The target was the anti-sigma F factor antagonist.

Target sequence: MDLKFEKYDEILIVNMMGELDHHSAEEVRVRIDDRIDRDNIQKLILNFSGVSFMDSSGIGVVVARNKKLAGKGGALCICNIRDSVNKVFELTGLYKIIKHYKTVDEAVRCI

Starting minibinder sequence: SMEEKLRSLIQQLREAFFAYFVNPNNDDDGPDSPEVQRQLRRIRSLFRKIVKVAKAGTYSPETAELARFIIAFFRHV

Structure prediction before any mutation:
Amino acid sequence: MDLKFEKYDEILIVNMMGELDHHSAEEVRVRIDDRIDRDNIQKLILNFSGVSFMDSSGIGVVVARNKKLAGKGGALCICNIRDSVNKVFELTGLYKIIKHYKTVDEAVRCI
Amino acid sequence: SMEEKLRSLIQQLREAFFAYFVNPNNDDDGPDSPEVQRQLRRIRSLFRKIVKVAKAGTYSPETAELARFIIAFFRHV
Repeated sequence: MDLKFEKYDEILIVNMMGELDHHSAEEVRVRIDDRIDRDNIQKLILNFSGVSFMDSSGIGVVVARNKKLAGKGGALCICNIRDSVNKVFELTGLYKIIKHYKTVDEAVRCI
Repeated sequence: SMEEKLRSLIQQLREAFFAYFVNPNNDDDGPDSPEVQRQLRRIRSLFRKIVKVAKAGTYSPETAELARFIIAFFRHV
């Protein structure tokens, strides 16, 4: 799993590439949390355009970051969800609690 | 039927998993409360049942695919 961070108008955008699963989840969590804490980020966009697979460990990373940002008075959203990953969010019902957009541009406008 | 049993177990697992994640007491890195520990035990118990029932029967292609997806998704819970 590769991460590329971008900052736009105090929004942290995390461009993820690879699989978000039990192998990668801890590293992804640590790197995102380090950046949130260092820059005191209030708005976080997770760009899934490069994510091909996600398991229950990966869901844990997303949900915990959603709670972390909400606890700071901020927000999280996700975008560019491929069909394979979309099935995860549909089956778990987690779109009920995690805002999602089709593109990064929509996510930036709406977060 | 075995098909209905497997689909019911899968639905129960989905519901238990959602309840675990929306539980405000399930928040990160600390020791889990007794309530959260019970939720995790139930999720693992349902997963083990699903694996057993999925191996024991023959299912429609749709149900078999759903079971394979669920097993792959929850393998490391």

All structures described here were predicted, and the binding outcomes were computed from their interfaces rather than measured.

The first step was H76→Y, near the binder's C terminus, and the predicted outcome was no change in affinity. The histidine had rested against target H22 and formed a hydrogen bond with it. Tyrosine stayed against H22 but gave up the bond, which suggested that the bond added little or that the larger ring made up for it. The starting design remained the running best.

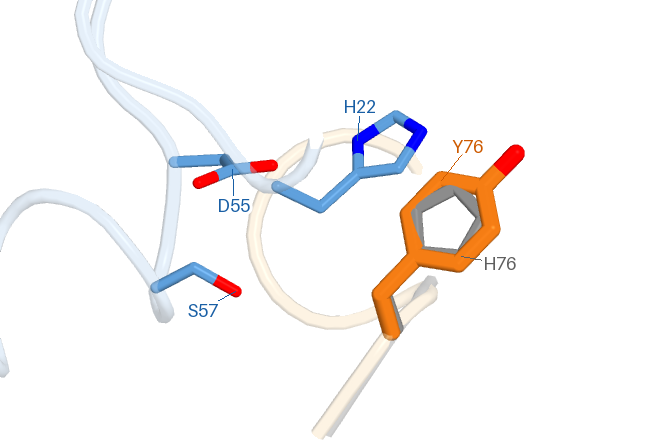
H76→Y beside target H22, D55 and S57, with the old side chain in gray, the new one in orange and target residues in blue. In every panel, a dashed line is a polar contact in that particular model; a bond that most other predictions lack is treated as absent in the text.

F73→Y, in the binder's third helix, was predicted to be unfavorable for binding. Phenylalanine had sat among target M54, D55, S56, I59, V88 and T92, while its backbone hydrogen-bonded to S56. Tyrosine preserved those bonds but no longer fitted against S56 or T92. Its hydroxyl makes the side chain longer and more polar, which may have suited this largely nonpolar site poorly. The swap was dropped.

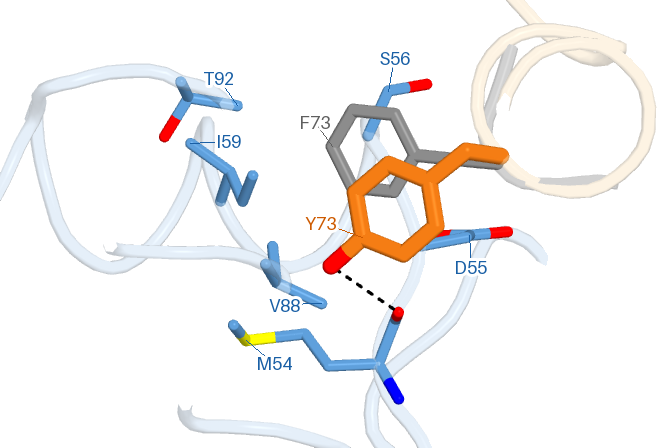
F73→Y among target M54, D55, S56, I59, V88 and T92.

In simulations of the complex, the D28→L variant was predicted to bind far more favorably than the running best. The aspartate, in the loop after the binder's first helix, had only grazed target A64 and R65, whereas leucine settled against V63, A64 and K67 on that target helix. Elsewhere, binder F18 reached target K96, and binder D29 formed a salt bridge with target R65.

A carboxylate is costly to pull out of water, while leucine can cover nonpolar side chains and the carbon stem of a lysine without that penalty. The gain probably came from this better match, perhaps helped by the neighboring salt bridge. The variant became the running best.

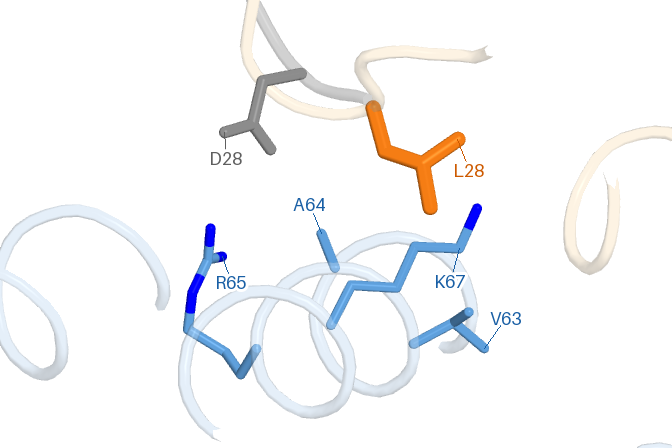
D28→L with target V63, A64, R65 and K67.

F73→Y was then tried with L28 in place, and the predicted outcome was a large loss of affinity. Tyrosine still lay against target M54, D55 and V88, but it lost the packing with S56, I59 and T92 and one of the hydrogen bonds to S56. A setback in both backgrounds strengthened the inference that the site had no comfortable place for the hydroxyl. The running best kept F73.

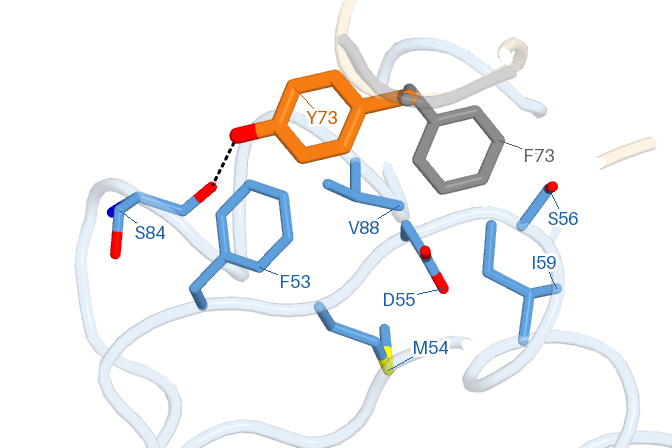
F73→Y with target F53, M54, D55, S56, I59, S84 and V88.

F21→Y, in the binder's first helix, had no appreciable effect on predicted binding. Both rings covered target I59, G60 and V63, and the backbone hydrogen bond to target K67 survived. Only the contact with target L94 disappeared. This position seemed to accommodate a hydroxyl more easily than binder position 73 had, but the swap brought no advantage and was not kept.

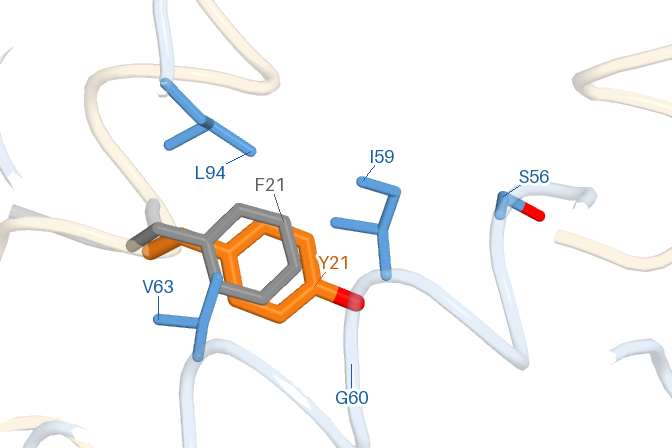
F21→Y near target S56, I59, G60, V63 and L94.

In the modelled complex, the F74→N variant bound far less favorably than the running best. This third-helix phenylalanine had merely brushed target S56, and asparagine made no lasting contact, so the position's own contacts did not explain a loss of that size. Other binder residues changed, however: F17 came away from target S56 and I59, and L28 from target A64. New contacts from binder D29 to target R29 and from binder F73 to target L91 did not compensate.

F74 may have braced the binder's own structure and so held other side chains in position. Asparagine, being small, polar and a poor helix former, would be ill suited to that job. The swap was discarded.

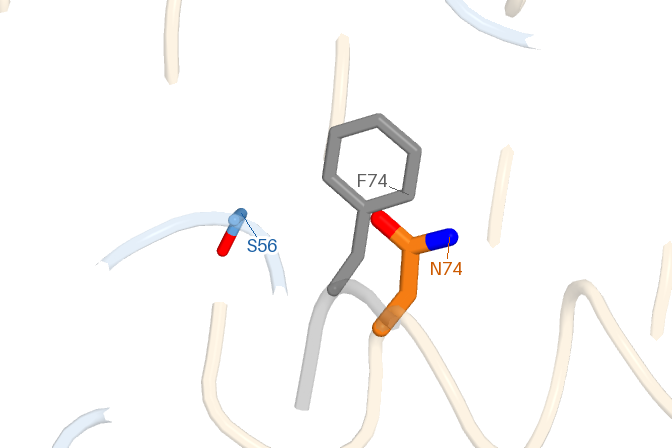
F74→N next to target S56.

For F17→V, in the first helix, the predicted outcome was a loss of affinity. The ring had spanned target S56, I59 and T92, but valine scarcely reached T92. Binder F21 also lost target G60, binder L28 lost target K67 and binder F73 lost target M54, although binder D29 picked up target R29. Since valine is also nonpolar, the likely problem was its short reach, possibly compounded by its weaker preference for helices. F17 stayed.

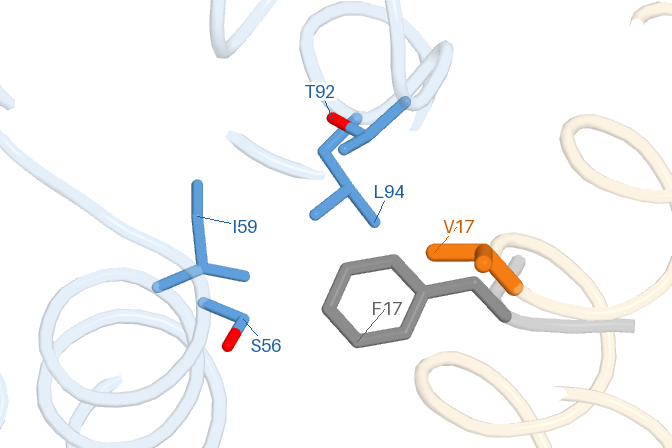
F17→V with target S56, I59, T92 and L94.

F73→I was computed to be favorable for binding to the target. Isoleucine retained the backbone's hydrogen bonds to target S56 and lay against D55 and V88, while giving up the ring's packing with M54, S56, I59 and T92. The contacts alone therefore did not account for the improvement. Taken with the tyrosine steps, the result suggested a tight site where a compact nonpolar side chain fitted more easily than a ring. I73 joined L28 in the running best.

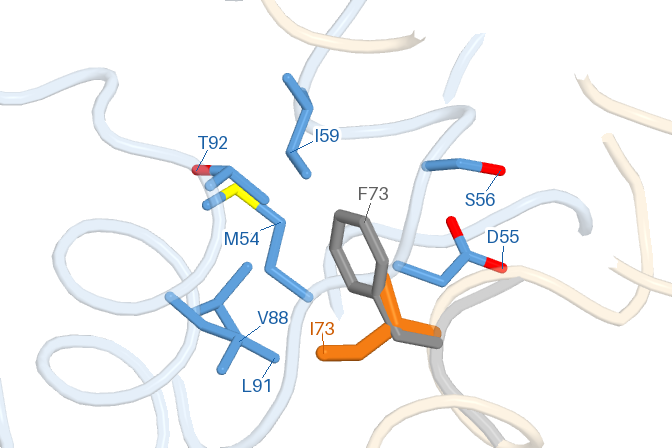
F73→I among target M54, D55, S56, I59, V88, L91 and T92.

In simulations with the target, the F21→L variant was predicted to bind more favorably than the running best. Leucine held on to target I59 and V63 and to the backbone hydrogen bond with K67, but let go of G60 and L94. On the binder's third helix, E65 gained a salt bridge with target K87, L66 met target L91 and F74 closed onto target S56. Meanwhile, binder F18, L28 and I70 lost their respective contacts with target L94, K67 and L91.

Such scattered changes suggested that the smaller side chain let the binder seat itself differently than either phenylalanine or tyrosine had allowed. L21 was carried forward with L28 and I73.

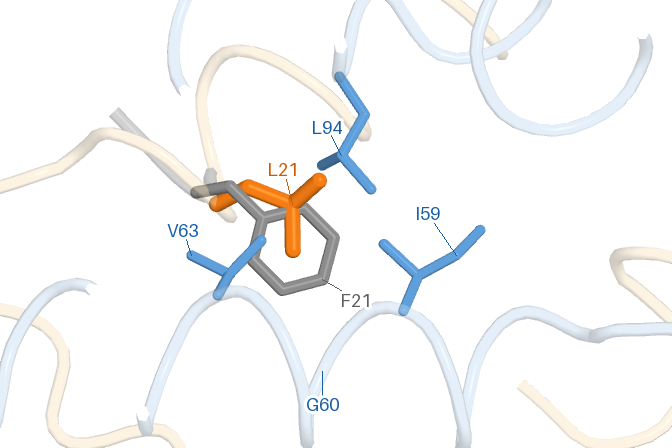
F21→L against target I59, G60, V63 and L94.

The next step was F17→Y, for which the prediction was no change in affinity. Tyrosine kept target I59 and T92, although both it and binder F74 lost contact with target S56. In the binder's loop, the N26 backbone hydrogen-bonded to target K67, and L28 leaned on the same lysine. Set beside the valine result, this implied that position 17 depended on a large side chain and could tolerate a hydroxyl. The running best was unchanged.

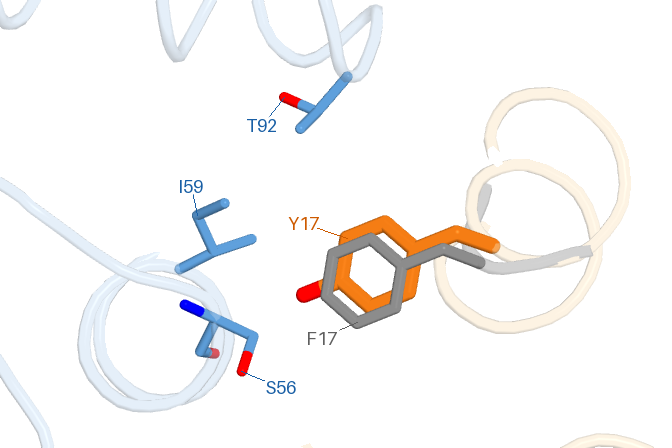
F17→Y beside target S56, I59 and T92.

H76→F had essentially no effect on computed binding. Like tyrosine earlier, phenylalanine lay against target H22 without the histidine's hydrogen bond. Binder L21 gained a contact with target I97, and binder N26 and L28 engaged target K67, to no net benefit. Each ring tried here had served about equally, so the hydrogen bond appeared dispensable. H76 was retained.

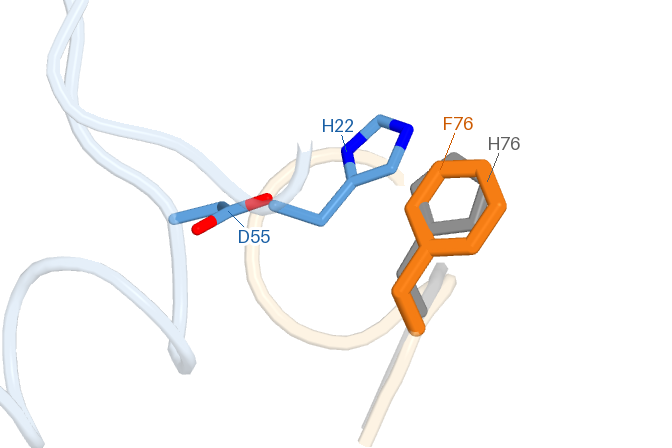
H76→F near target H22 and D55.

When modelled with the target, the F18→Y variant bound about as favorably as the running best. At this first-helix position, either ring touched target G93, K96 and I97. The added contacts of binder L21 with target I97, and of binder N26 and L28 with target K67, appeared here too. The hydroxyl seemed neither to obstruct the fit nor to find a useful partner, and the swap was set aside.

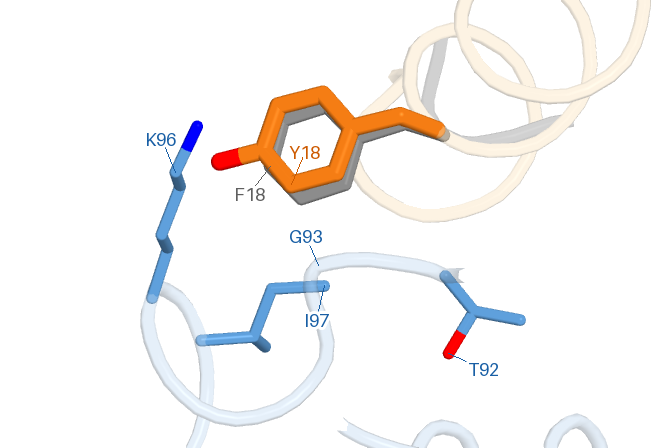
F18→Y with target T92, G93, K96 and I97.

For F18→E, the predicted outcome was no change in affinity. Glutamate remained against target G93 and K96, lost I97 and formed a salt bridge with K96. Binder L21 took up contact with target I97, while new hydrogen bonds linked binder R14 to the backbone of target E90 and the backbone of binder N26 to target K67. These gains may have offset the loss of the ring, leaving charge pairing and nonpolar packing as comparable options. F18 stayed in the running best.

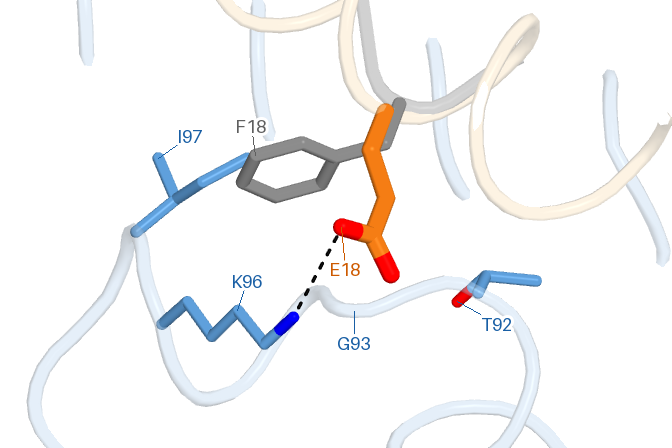
F18→E with target T92, G93, K96 and I97.

E65→G, in the binder's third helix, was predicted to have no real effect on binding. It removed the salt bridge with target K87, and glycine made no persistent contact in its place. Salt bridges at a protein surface often contribute little because water competes for both charges, and that may have applied here. It also made this bridge an unlikely explanation for the earlier gain from F21→L. The swap was not adopted.

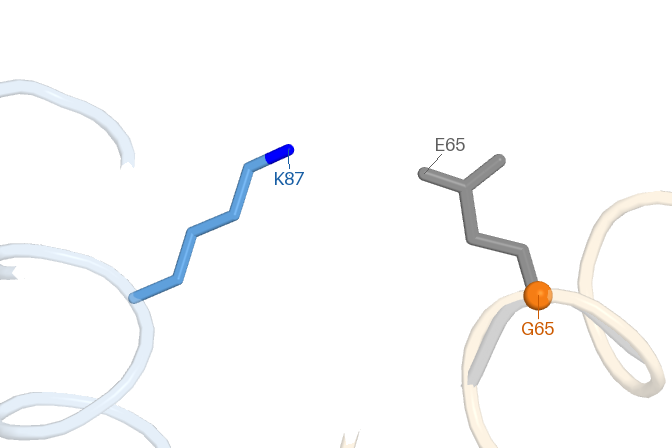
E65→G opposite target K87.

In the modelled complex, the V22→L variant bound about as well as the running best. At the end of the binder's first helix, valine and leucine both rested on target I97, and the longer side chain found no additional partner. Binder N26 and L28 again engaged target K67, as they had in several other neutral steps. Valine apparently supplied enough nonpolar surface already, and it remained.

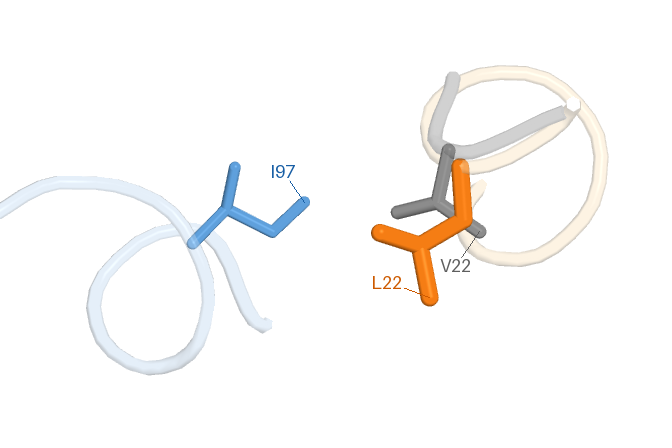
V22→L against target I97.

With A72→V, in the third helix, the computed outcome was no change in affinity. Valine touched target F53 just as alanine had. Binder I70 replaced binder L66 against target L91, binder F18 lost target K96, and the salt bridge between binder E65 and target K87 opened. The interface seemed to absorb the extra bulk by rearranging, without profiting from it. A72 was kept.

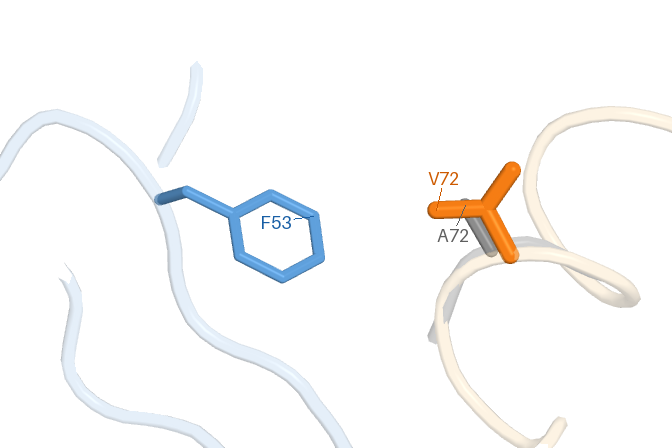
A72→V beside target F53.

N23→S, in the loop just beyond the first helix, was neutral for predicted binding. Both residues hydrogen-bonded to target K67 through the backbone, which probably explained why the side chain could be exchanged so easily. Binder L21 also reached target I97, and binder N26 and L28 met target K67, again without a net gain. The running best stood.

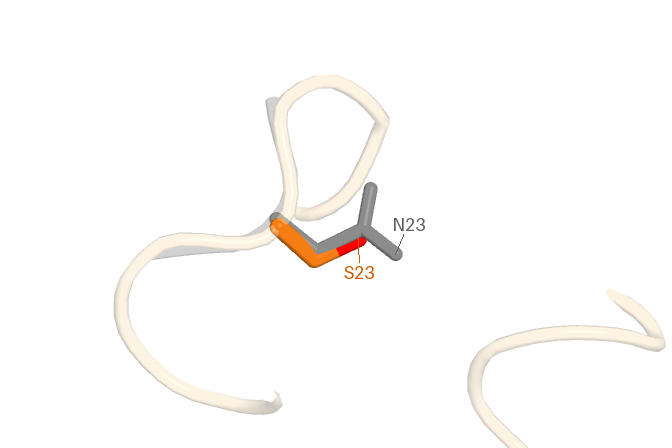
N23→S, with no target residue close enough to be drawn.

In simulations of the complex, the E65→H variant was predicted to bind about as favorably as the running best. Histidine only skimmed target K87, where glutamate had formed a salt bridge. This agreed with the glycine step and supported the view that the charge pair was optional. The swap was not carried forward.

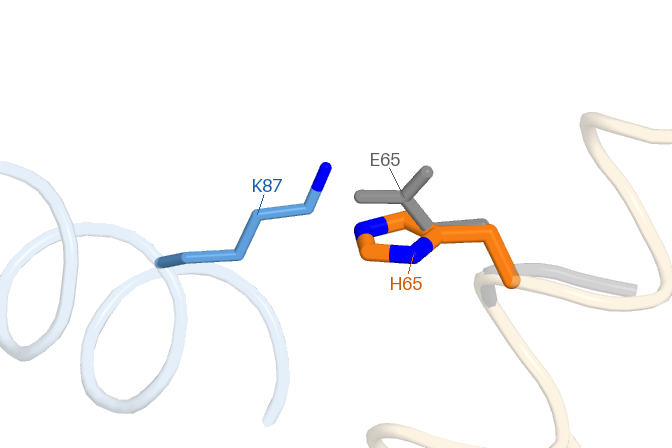
E65→H opposite target K87.

The best design overall combined D28→L, F73→I and F21→L. It was predicted to bind far better than the starting design, and its interface was modelled with confidence.

Final sequence: SMEEKLRSLIQQLREAFFAYLVNPNNDLDGPDSPEVQRQLRRIRSLFRKIVKVAKAGTYSPETAELARFIIAIFRHV

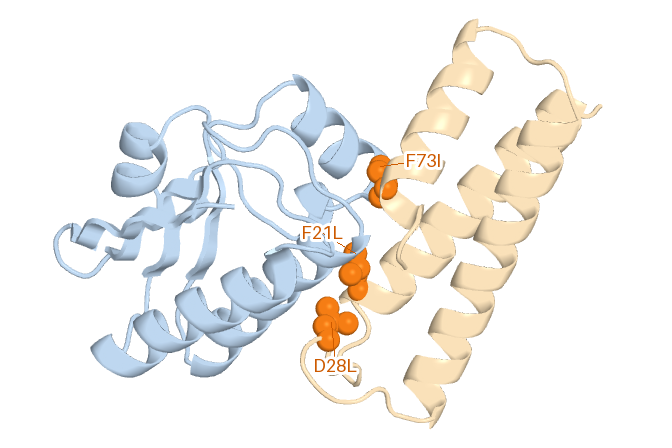
The whole final complex, with the target in pale blue, the binder in pale orange and the changed side chains L21, L28 and I73 as orange spheres.

Taken together, the predictions favored nonpolar side chains of the right size against the target helices bearing I59, V63, V88 and T92. On the binder, that meant a large ring at position 17, leucine in preference to a ring at 21, leucine in place of aspartate at 28, and isoleucine at 73, whose backbone hydrogen-bonded to target S56. They also favored keeping F74, probably as structural support. Binder R14, L66 and F69 gathered around target L91, and binder D29 paired with target R65 while lying near the like charge of target D33, but none of these positions was varied, so their importance remained untested.

The predictions were indifferent to the swaps tried at binder positions 18, 22, 23, 65, 72 and 76, even when a salt bridge or hydrogen bond came or went. The choices they argued against were tyrosine at 73, a side chain as short as valine at 17, and a small polar residue such as asparagine at 74.